The target was a LacI family DNA-binding transcriptional regulator from Actinomycetes.

Target sequence: MTDSRMVDGVVLLNVAEDDERLPILRAAPQPGALVGLPADCTGVDVFDLDFEEAGRLMVDHLHRLGHRELVLVSQPEHVVERGGAYVWRLQNAALEAARARGVTLHAAFGSSHQPDVGRDLNALLDAHPGATGLVVNNEAAAAALPTVLHERGLSAPEDLSVVGRYSDEFARTFSLPFSSVESAPDRLGRMAVRQLVRRIEGEVGPDEPHVVRFVSPELVDRGSTGAPPRVPGP

Starting minibinder sequence: GYTVSKGGVTFTIPDVNVGPETMILIKHMAREFLEEYSKLVPDDEELTVTLDVDAPLNVFYVDDDRRPRRN

Computed backbone of the complex, before any changes:
Amino acid sequence: MTDSRMVDGVVLLNVAEDDERLPILRAAPQPGALVGLPADCTGVDVFDLDFEEAGRLMVDHLHRLGHRELVLVSQPEHVVERGGAYVWRLQNAALEAARARGVTLHAAFGSSHQPDVGRDLNALLDAHPGATGLVVNNEAAAAALPTVLHERGLSAPEDLSVVGRYSDEFARTFSLPFSSVESAPDRLGRMAVRQLVRRIEGEVGPDEPHVVRFVSPELVDRGSTGAPPRVPGP
Amino acid sequence: GYTVSKGGVTFTIPDVNVGPETMILIKHMAREFLEEYSKLVPDDEELTVTLDVDAPLNVFYVDDDRRPRRN
């Protein structure tokens, strides 16, 4: 028996739109699962959050509360450049939802490291003083935002509504006070692993159809969104 | 690394440099592998599942290396 040098299955994470790993995975004899949605799902099992619906949900939530001008803080540019298609799916759906509702949405890429993250957040807020809500699809930005708001003398939701996209476990680990669309790493991990184990163990044969499954996003309320502040005229 | 075990199944996660949300996902996958394989592995066997993460590629390799348990 050949130990440890053979793998029985592969899970790919952070999947790009035209992911260069896919041709290799499709040619390999062992099964593979993706956490991340590529352009071509042929021959692989795929599991992901519905990022398009997440983008719509974040904008619709703030629009329903009366917001008309928002800032989207997106992932770092290098994530997008490596083909992080989930970033574009969320951002494009949010932009489309905003346009359909007459909401102005300013989208910008964020940094992933302090102090650049804090500086970038301050610059975005300075550039858009009329914005009443933030849509945060950037974990580092979400983590930095409590300090940035405190230094500016702002409170969420009273001065500025904030909604992120991250798991409840992430929020608890970093003590984040913001409402978020749940990214559901527990459900994604469970679905991907169960399918992969079924293929490794032969319960699902190599010729049986591959699946594409989405987790529907859900908003978790932590009290950081509310009606836009009342401004008696500029 | 990080090692978790259940019912004669051991899962080892090497030290990796990924973001916190990705590490949360990896942790849940590891726990689910342990849960699924603890149902399948007889009491007289041990299973080692190795996570091999290539940080720039974010690849999670499963290595189902079953061995008889030392009594």

All structures and binding changes described here were predicted by a computational model, and none was measured.

## Variant 1

Isoleucine in place of the binder's Thr22, with methionine in place of both Phe33 and Asn58, left predicted affinity about the same. On the binder's helix, position 22 only grazed target Leu13 either way, while Met33 kept target Val193 but lost Leu196 and Val197. The binder shifted, moving the backbone hydrogen bonding of strand residue 58 from target Leu13 to Val11. Binder Pro56 took over the pairing with Leu13, which may have offset the losses. The starting design remained the parent.

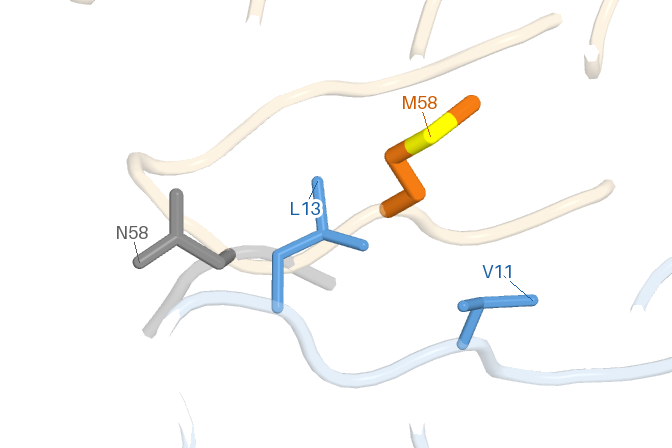
Methionine (orange) in place of binder Asn58 (gray) is shown with target Val11 and Leu13 (blue), the old binder overlaid on the new pose. These views use one predicted model apiece and draw its polar contacts as dashes; some don't hold up in repeat predictions, and the text doesn't count them.

## Variant 2

With aspartate in place of Leu25 and isoleucine in place of Glu36, predicted affinity fell sharply. Leu25 had rested on a hydrophobic patch formed by target Leu13, Val35, Pro185 and Leu188, whereas Asp25 scarcely reached Pro185. Ile36 still lay against target Arg194 and Val197 but could not form the salt bridge to the arginine, and the binder moved. A carboxylate facing nonpolar groups was a plausible cause, although the two helix swaps were not separated.

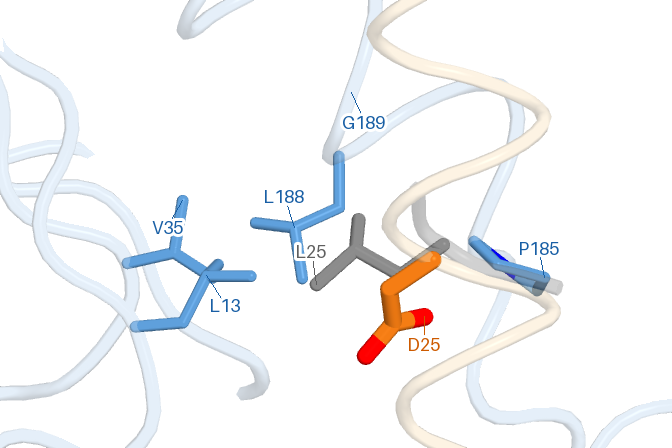
Aspartate in place of binder Leu25 is shown with target Leu13, Val35, Pro185 and Leu188.

## Variant 3

Isoleucine in place of Phe60, tyrosine in place of Asp63 and leucine in place of Asp64 were together strongly favored by the calculation. All lay on the binder strand that paired with the target's own strand. Both aspartates had sat near target Asp8, and Asp64 also near target Glu201, so removing them probably relieved charge repulsion.

Tyr63 packed against target Arg5, Met6 and Val7, and Leu64 preserved the backbone hydrogen bond to target Asp8. Ile60 stayed paired with target Val11 and also reached Leu13. No swap could be credited alone, and all three passed into the new parent.

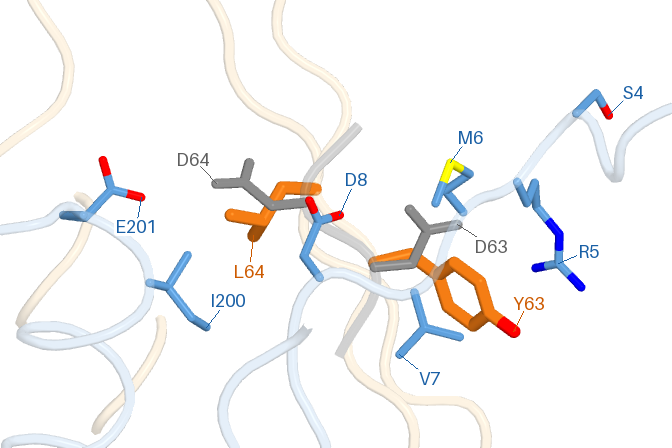
Tyrosine and leucine in place of binder Asp63 and Asp64 are shown with target Arg5, Met6, Val7, Asp8 and Glu201.

## Variant 4

Phenylalanine in place of Leu25, aspartate in place of Glu32 and methionine in place of Leu64 were level with the parent by the score. In this parent, Leu25 packed only against target Pro185; the larger ring extended to Leu13, Val35, Leu188 and Gly189. Met64 added target Ile200, but the shorter Asp32 lost the salt bridge to target Arg194. Gains and losses may have cancelled, and the swaps were not kept.

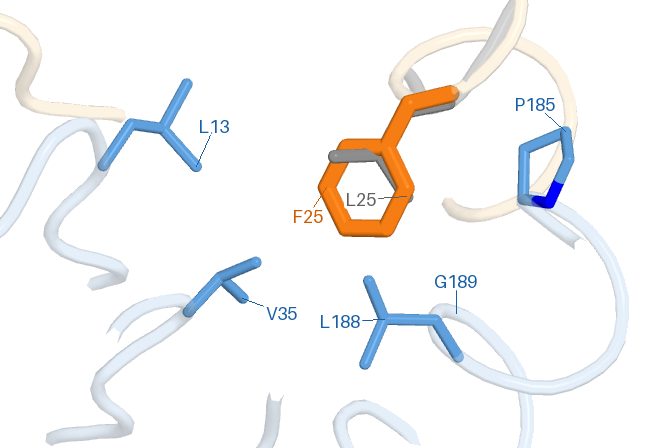
Phenylalanine in place of binder Leu25 is shown with target Leu13, Val35, Pro185, Leu188 and Gly189.

## Variant 5

Asparagine in place of Leu25 and tyrosine in place of Leu40 were disfavored by the calculation. Tyr40 settled against target Val197, Glu201 and Glu203, hydrogen bonding to the last. Asn25, however, made only glancing contact with target Pro185, and binder Glu21 lost its packing against target Glu139 and Tyr166 and its bond to the Ser167 backbone. As in variant 2, a polar residue at position 25 appeared ill suited to the hydrophobic patch.

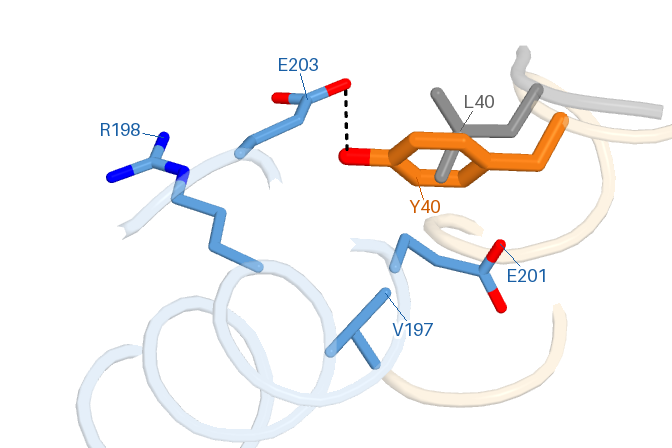
Tyrosine in place of binder Leu40 is shown with target Val197, Glu201 and Glu203.

## Variant 6

A variant with threonine in place of Leu40, tryptophan in place of Leu57 and asparagine in place of Val62 was inferior by the score. Thr40 gave up marginal contacts, and Trp57, in a loop, retained the backbone hydrogen bond to target Arg21. Asn62 stayed paired with target Asp8 and Gly9 and added a hydrogen bond to the Gly9 backbone. These contacts did not readily explain the decline.

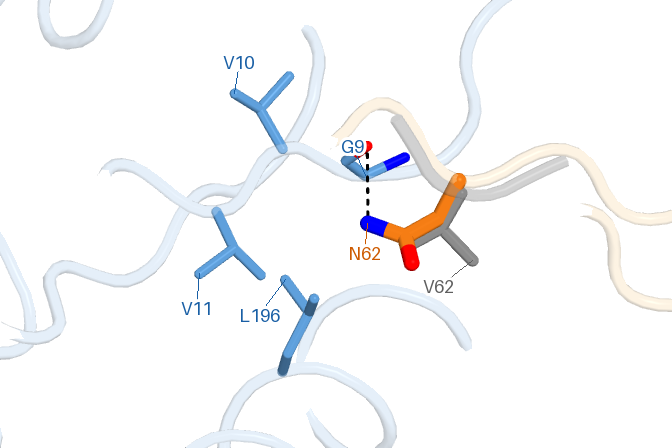
Asparagine in place of binder Val62 is shown with target Gly9, Val10, Val11 and Leu196.

## Variant 7

Aspartate in place of Glu36 and glutamate in place of Arg66 made little difference to predicted affinity. Asp36 still touched target Val197 but lost the salt bridge to Arg194, and the charge reversal at position 66 removed the bridge to target Glu201. These ion pairs seemed to contribute little, as is common where water competes for the charges. The parent was retained.

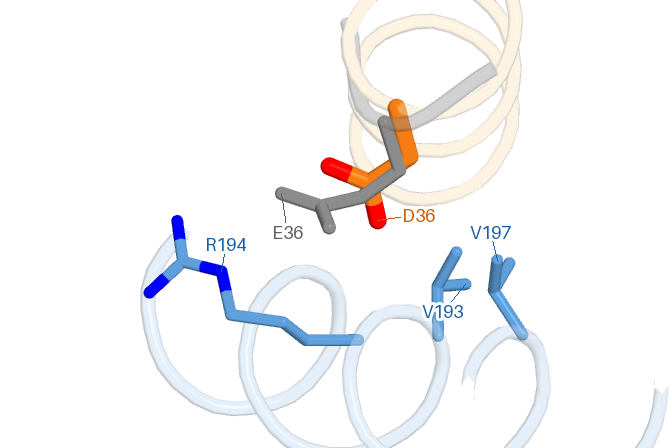
Aspartate in place of binder Glu36 is shown with target Val193, Arg194 and Val197.

## Variant 8

Leucine in place of both Ile24 and Arg31, with lysine in place of Glu36, was neither favored nor disfavored by the calculation. Leu24 covered target Glu169, Phe170 and Pro185 as isoleucine had, and position 31 made no lasting contact in either form. Lys36 brought a positive charge beside target Arg194 yet still packed against it and Val197, again suggesting that charge mattered little here. No swap was carried forward.

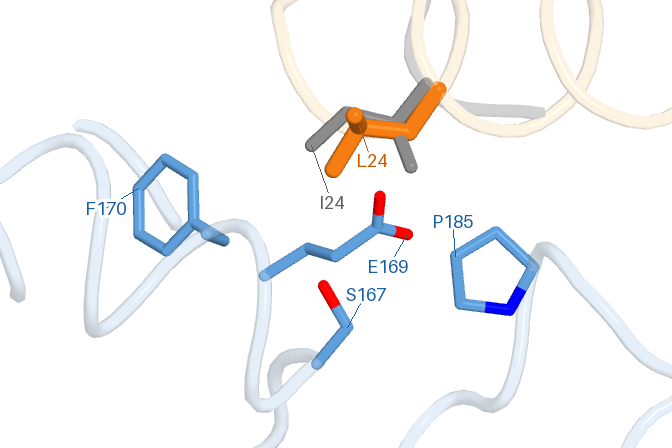
Leucine in place of binder Ile24 is shown with target Glu169, Phe170 and Pro185.

## Variant 9

With leucine in place of Phe33 and arginine in place of Tyr63, predicted affinity held roughly steady. Leu33 kept target Val193 but not Val197, and Arg63 kept target Met6 but not Arg5 or Val7. New packing of binder Leu25 against target Leu13, and of binder Tyr61 against target Val10, may have compensated. Variant 3 remained the parent.

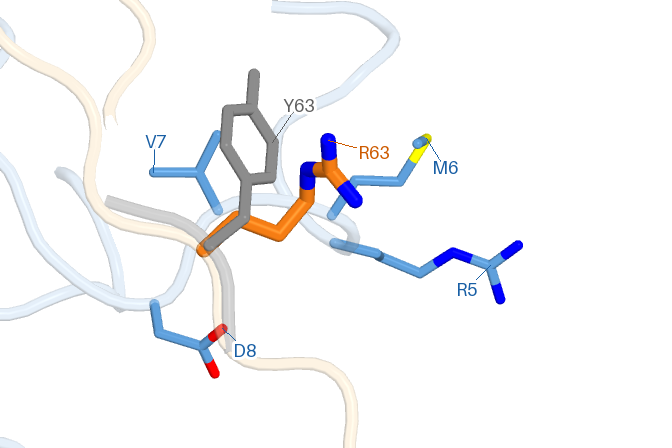
Arginine in place of binder Tyr63 is shown with target Arg5, Met6, Val7 and Asp8.

## Variant 10

With phenylalanine in place of Met29 and aspartate in place of Asn58, predicted affinity rose. From the middle of the helix, Phe29 kept the contacts with target Val11, Gly189 and Val193 and added Leu13, plausibly filling this nonpolar site more fully. Asp58 preserved the strand pairing and gained a hydrogen bond to target Asn14, while binder Glu32 lost its salt bridge to target Arg194. Both swaps entered the new parent, their separate contributions unresolved.

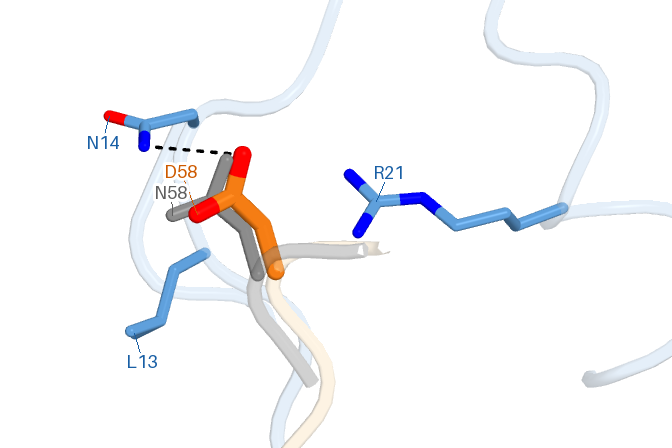
Aspartate in place of binder Asn58 is shown with target Leu13, Asn14 and Arg21.

## Variant 11

Isoleucine in place of Asp58 and methionine in place of Tyr63 proved inferior to the new parent by the score. Ile58 hydrogen bonded to target Asn14 through its backbone but lost the aspartate's side-chain bond and packing there. Met63 reached only target Val7, where the tyrosine had also covered Arg5 and Met6. Either loss could have accounted for the result.

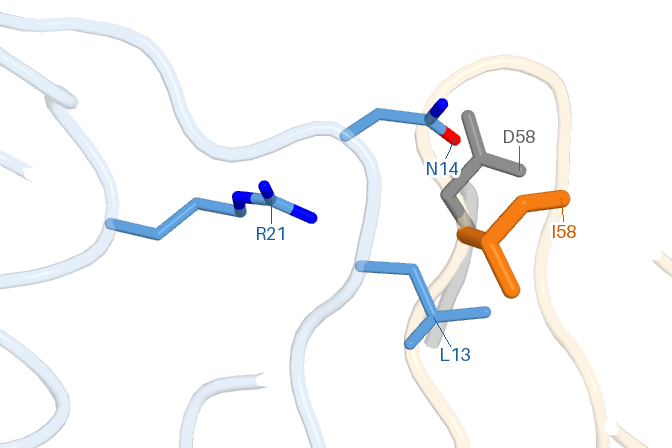
Isoleucine in place of binder Asp58 is shown with target Leu13, Asn14 and Arg21.

## Variant 12

Valine in place of the binder's Phe11, combined with asparagine in place of Asp58, was favored by the calculation. Position 11, on another binder strand, had no persistent target contact before or after. The restored Asn58 gave up the hydrogen bond to target Asn14 but kept its other interactions, and binder Ile60 regained packing against target Val11. The contacts offered no clear explanation, though aspartate at position 58 was evidently dispensable. This variant became the parent.

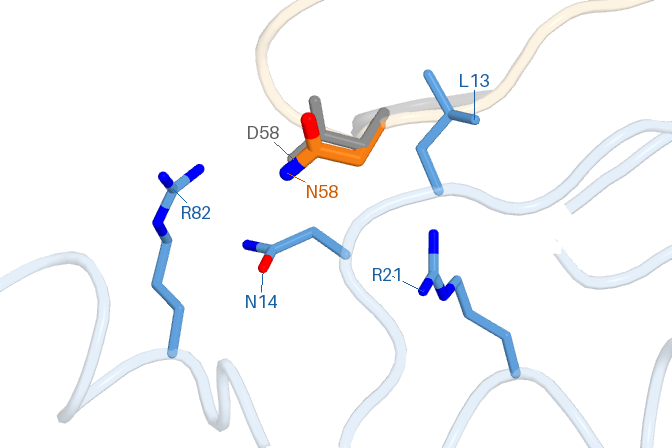
Asparagine in place of binder Asp58 is shown with target Leu13, Asn14, Arg21 and Arg82.

## Variant 13

Valine in place of Ile60 and histidine in place of Tyr61 roughly matched the parent by the score. The smaller Val60 lost packing against target Val11 but kept the backbone pairing and its contact with target Leu13, which binder Ile26 now also reached. His61 lay against target Val7 as tyrosine had. The intact pairing may explain why the swaps were tolerated; neither was kept.

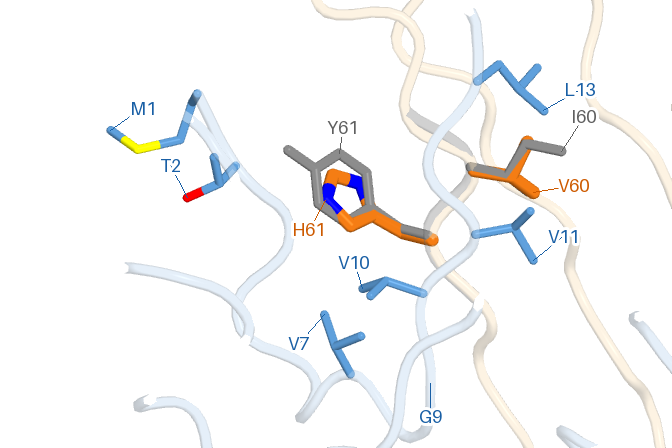
Valine and histidine in place of binder Ile60 and Tyr61 are shown with target Val7, Val10, Val11 and Leu13.

## Variant 14

With histidine in place of Ile24 and isoleucine in place of Phe33, predicted affinity fell. His24 retained target Glu169 but lost Phe170 and Pro185, while Ile33 retained target Val193 but lost Val197. Binder Glu21 also lost its packing against target Tyr166. Thinner hydrophobic contact along the helix was a likely cause, and the parent was unchanged.

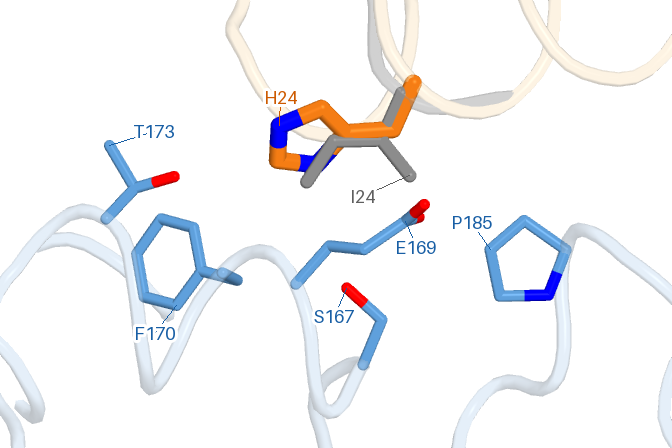
Histidine in place of binder Ile24 is shown with target Glu169, Phe170 and Pro185.

## Variant 15

Isoleucine in place of Phe33, now with glutamine in place of Asn58, left predicted affinity essentially unchanged. Ile33 again lost target Val197, Gln58 traded packing against target Asn14 for a hydrogen bond to it, and binder Phe29 gained target Ala192. This pointed to His24 as the main liability in variant 14, unless Gln58 masked a cost of Ile33. The swaps were not adopted.

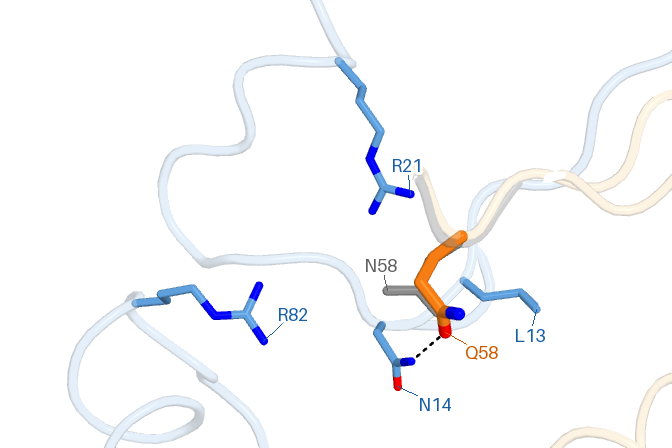
Glutamine in place of binder Asn58 is shown with target Leu13, Asn14, Arg21 and Arg82.

## Variant 16

Histidine in place of Glu21, arginine in place of Ile24 and methionine in place of Asn58 were jointly disfavored by the calculation. Glu21, despite lying near target Glu139, had hydrogen bonded to target Ser167 and packed against Tyr166 and Phe170; His21 merely brushed Glu139. Arg24 formed a salt bridge to target Glu139 but abandoned Glu169, Phe170 and Pro185, and binder Pro20 lost target Phe170 and Phe174. Met58 kept its backbone bonds but no longer packed against target Asn14. The new ion pair apparently could not make up for these losses.

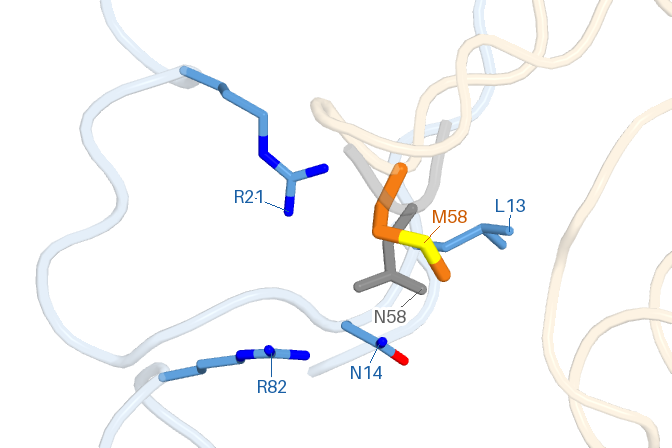
Methionine in place of binder Asn58 is shown with target Leu13, Asn14, Arg21 and Arg82.

## Final design

Variant 12 was the best overall and far superior to the starting design by the score. It differed from the start in carrying Val11, Phe29, Ile60, Tyr63 and Leu64, and its interface was predicted with confidence.

Final minibinder sequence: GYTVSKGGVTVTIPDVNVGPETMILIKHFAREFLEEYSKLVPDDEELTVTLDVDAPLNVIYVYLDRRPRRN

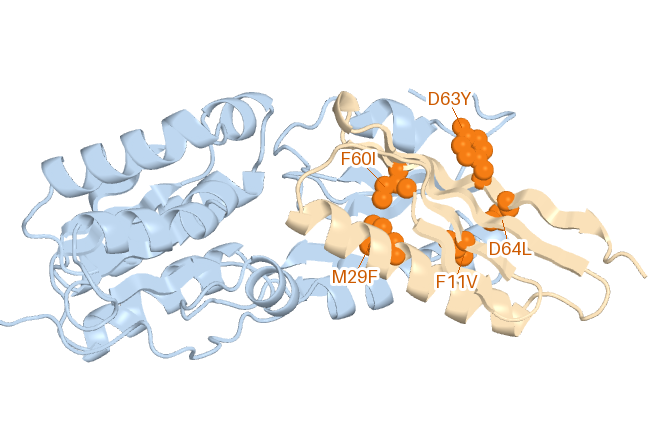
The final complex is shown with the target in pale blue, the binder in pale orange and side chains that differ from the start as orange spheres.

The predictions favored a binder that paired a strand with the target's strand and laid a helix alongside it. Binder positions 58, 60 and 62 made the backbone pairing with target Leu13, Val11, Gly9 and Asp8. Asparagine or glutamine suited position 58 and isoleucine or valine suited 60, with valine retained at 62. Tyrosine at 63 and leucine at 64, rather than acids beside target Asp8, accompanied the largest predicted gain.

On the binder's helix, the calculation preferred designs with Pro20 against target Phe170 and Phe174, Glu21 bonded to target Ser167, an aliphatic residue at 24, and leucine or phenylalanine at 25. Phenylalanine at 29 and a hydrophobic residue at 33 covered the surface around target Val193. Binder His28 and Tyr37 hydrogen bonded to target Glu169 and Glu201, respectively, but were never varied. Salt bridges from binder positions 32, 36 and 66 appeared expendable. The predictions argued chiefly against polar or charged side chains at 24 and 25, acids at 63 and 64, and trading hydrophobic packing for an ion pair.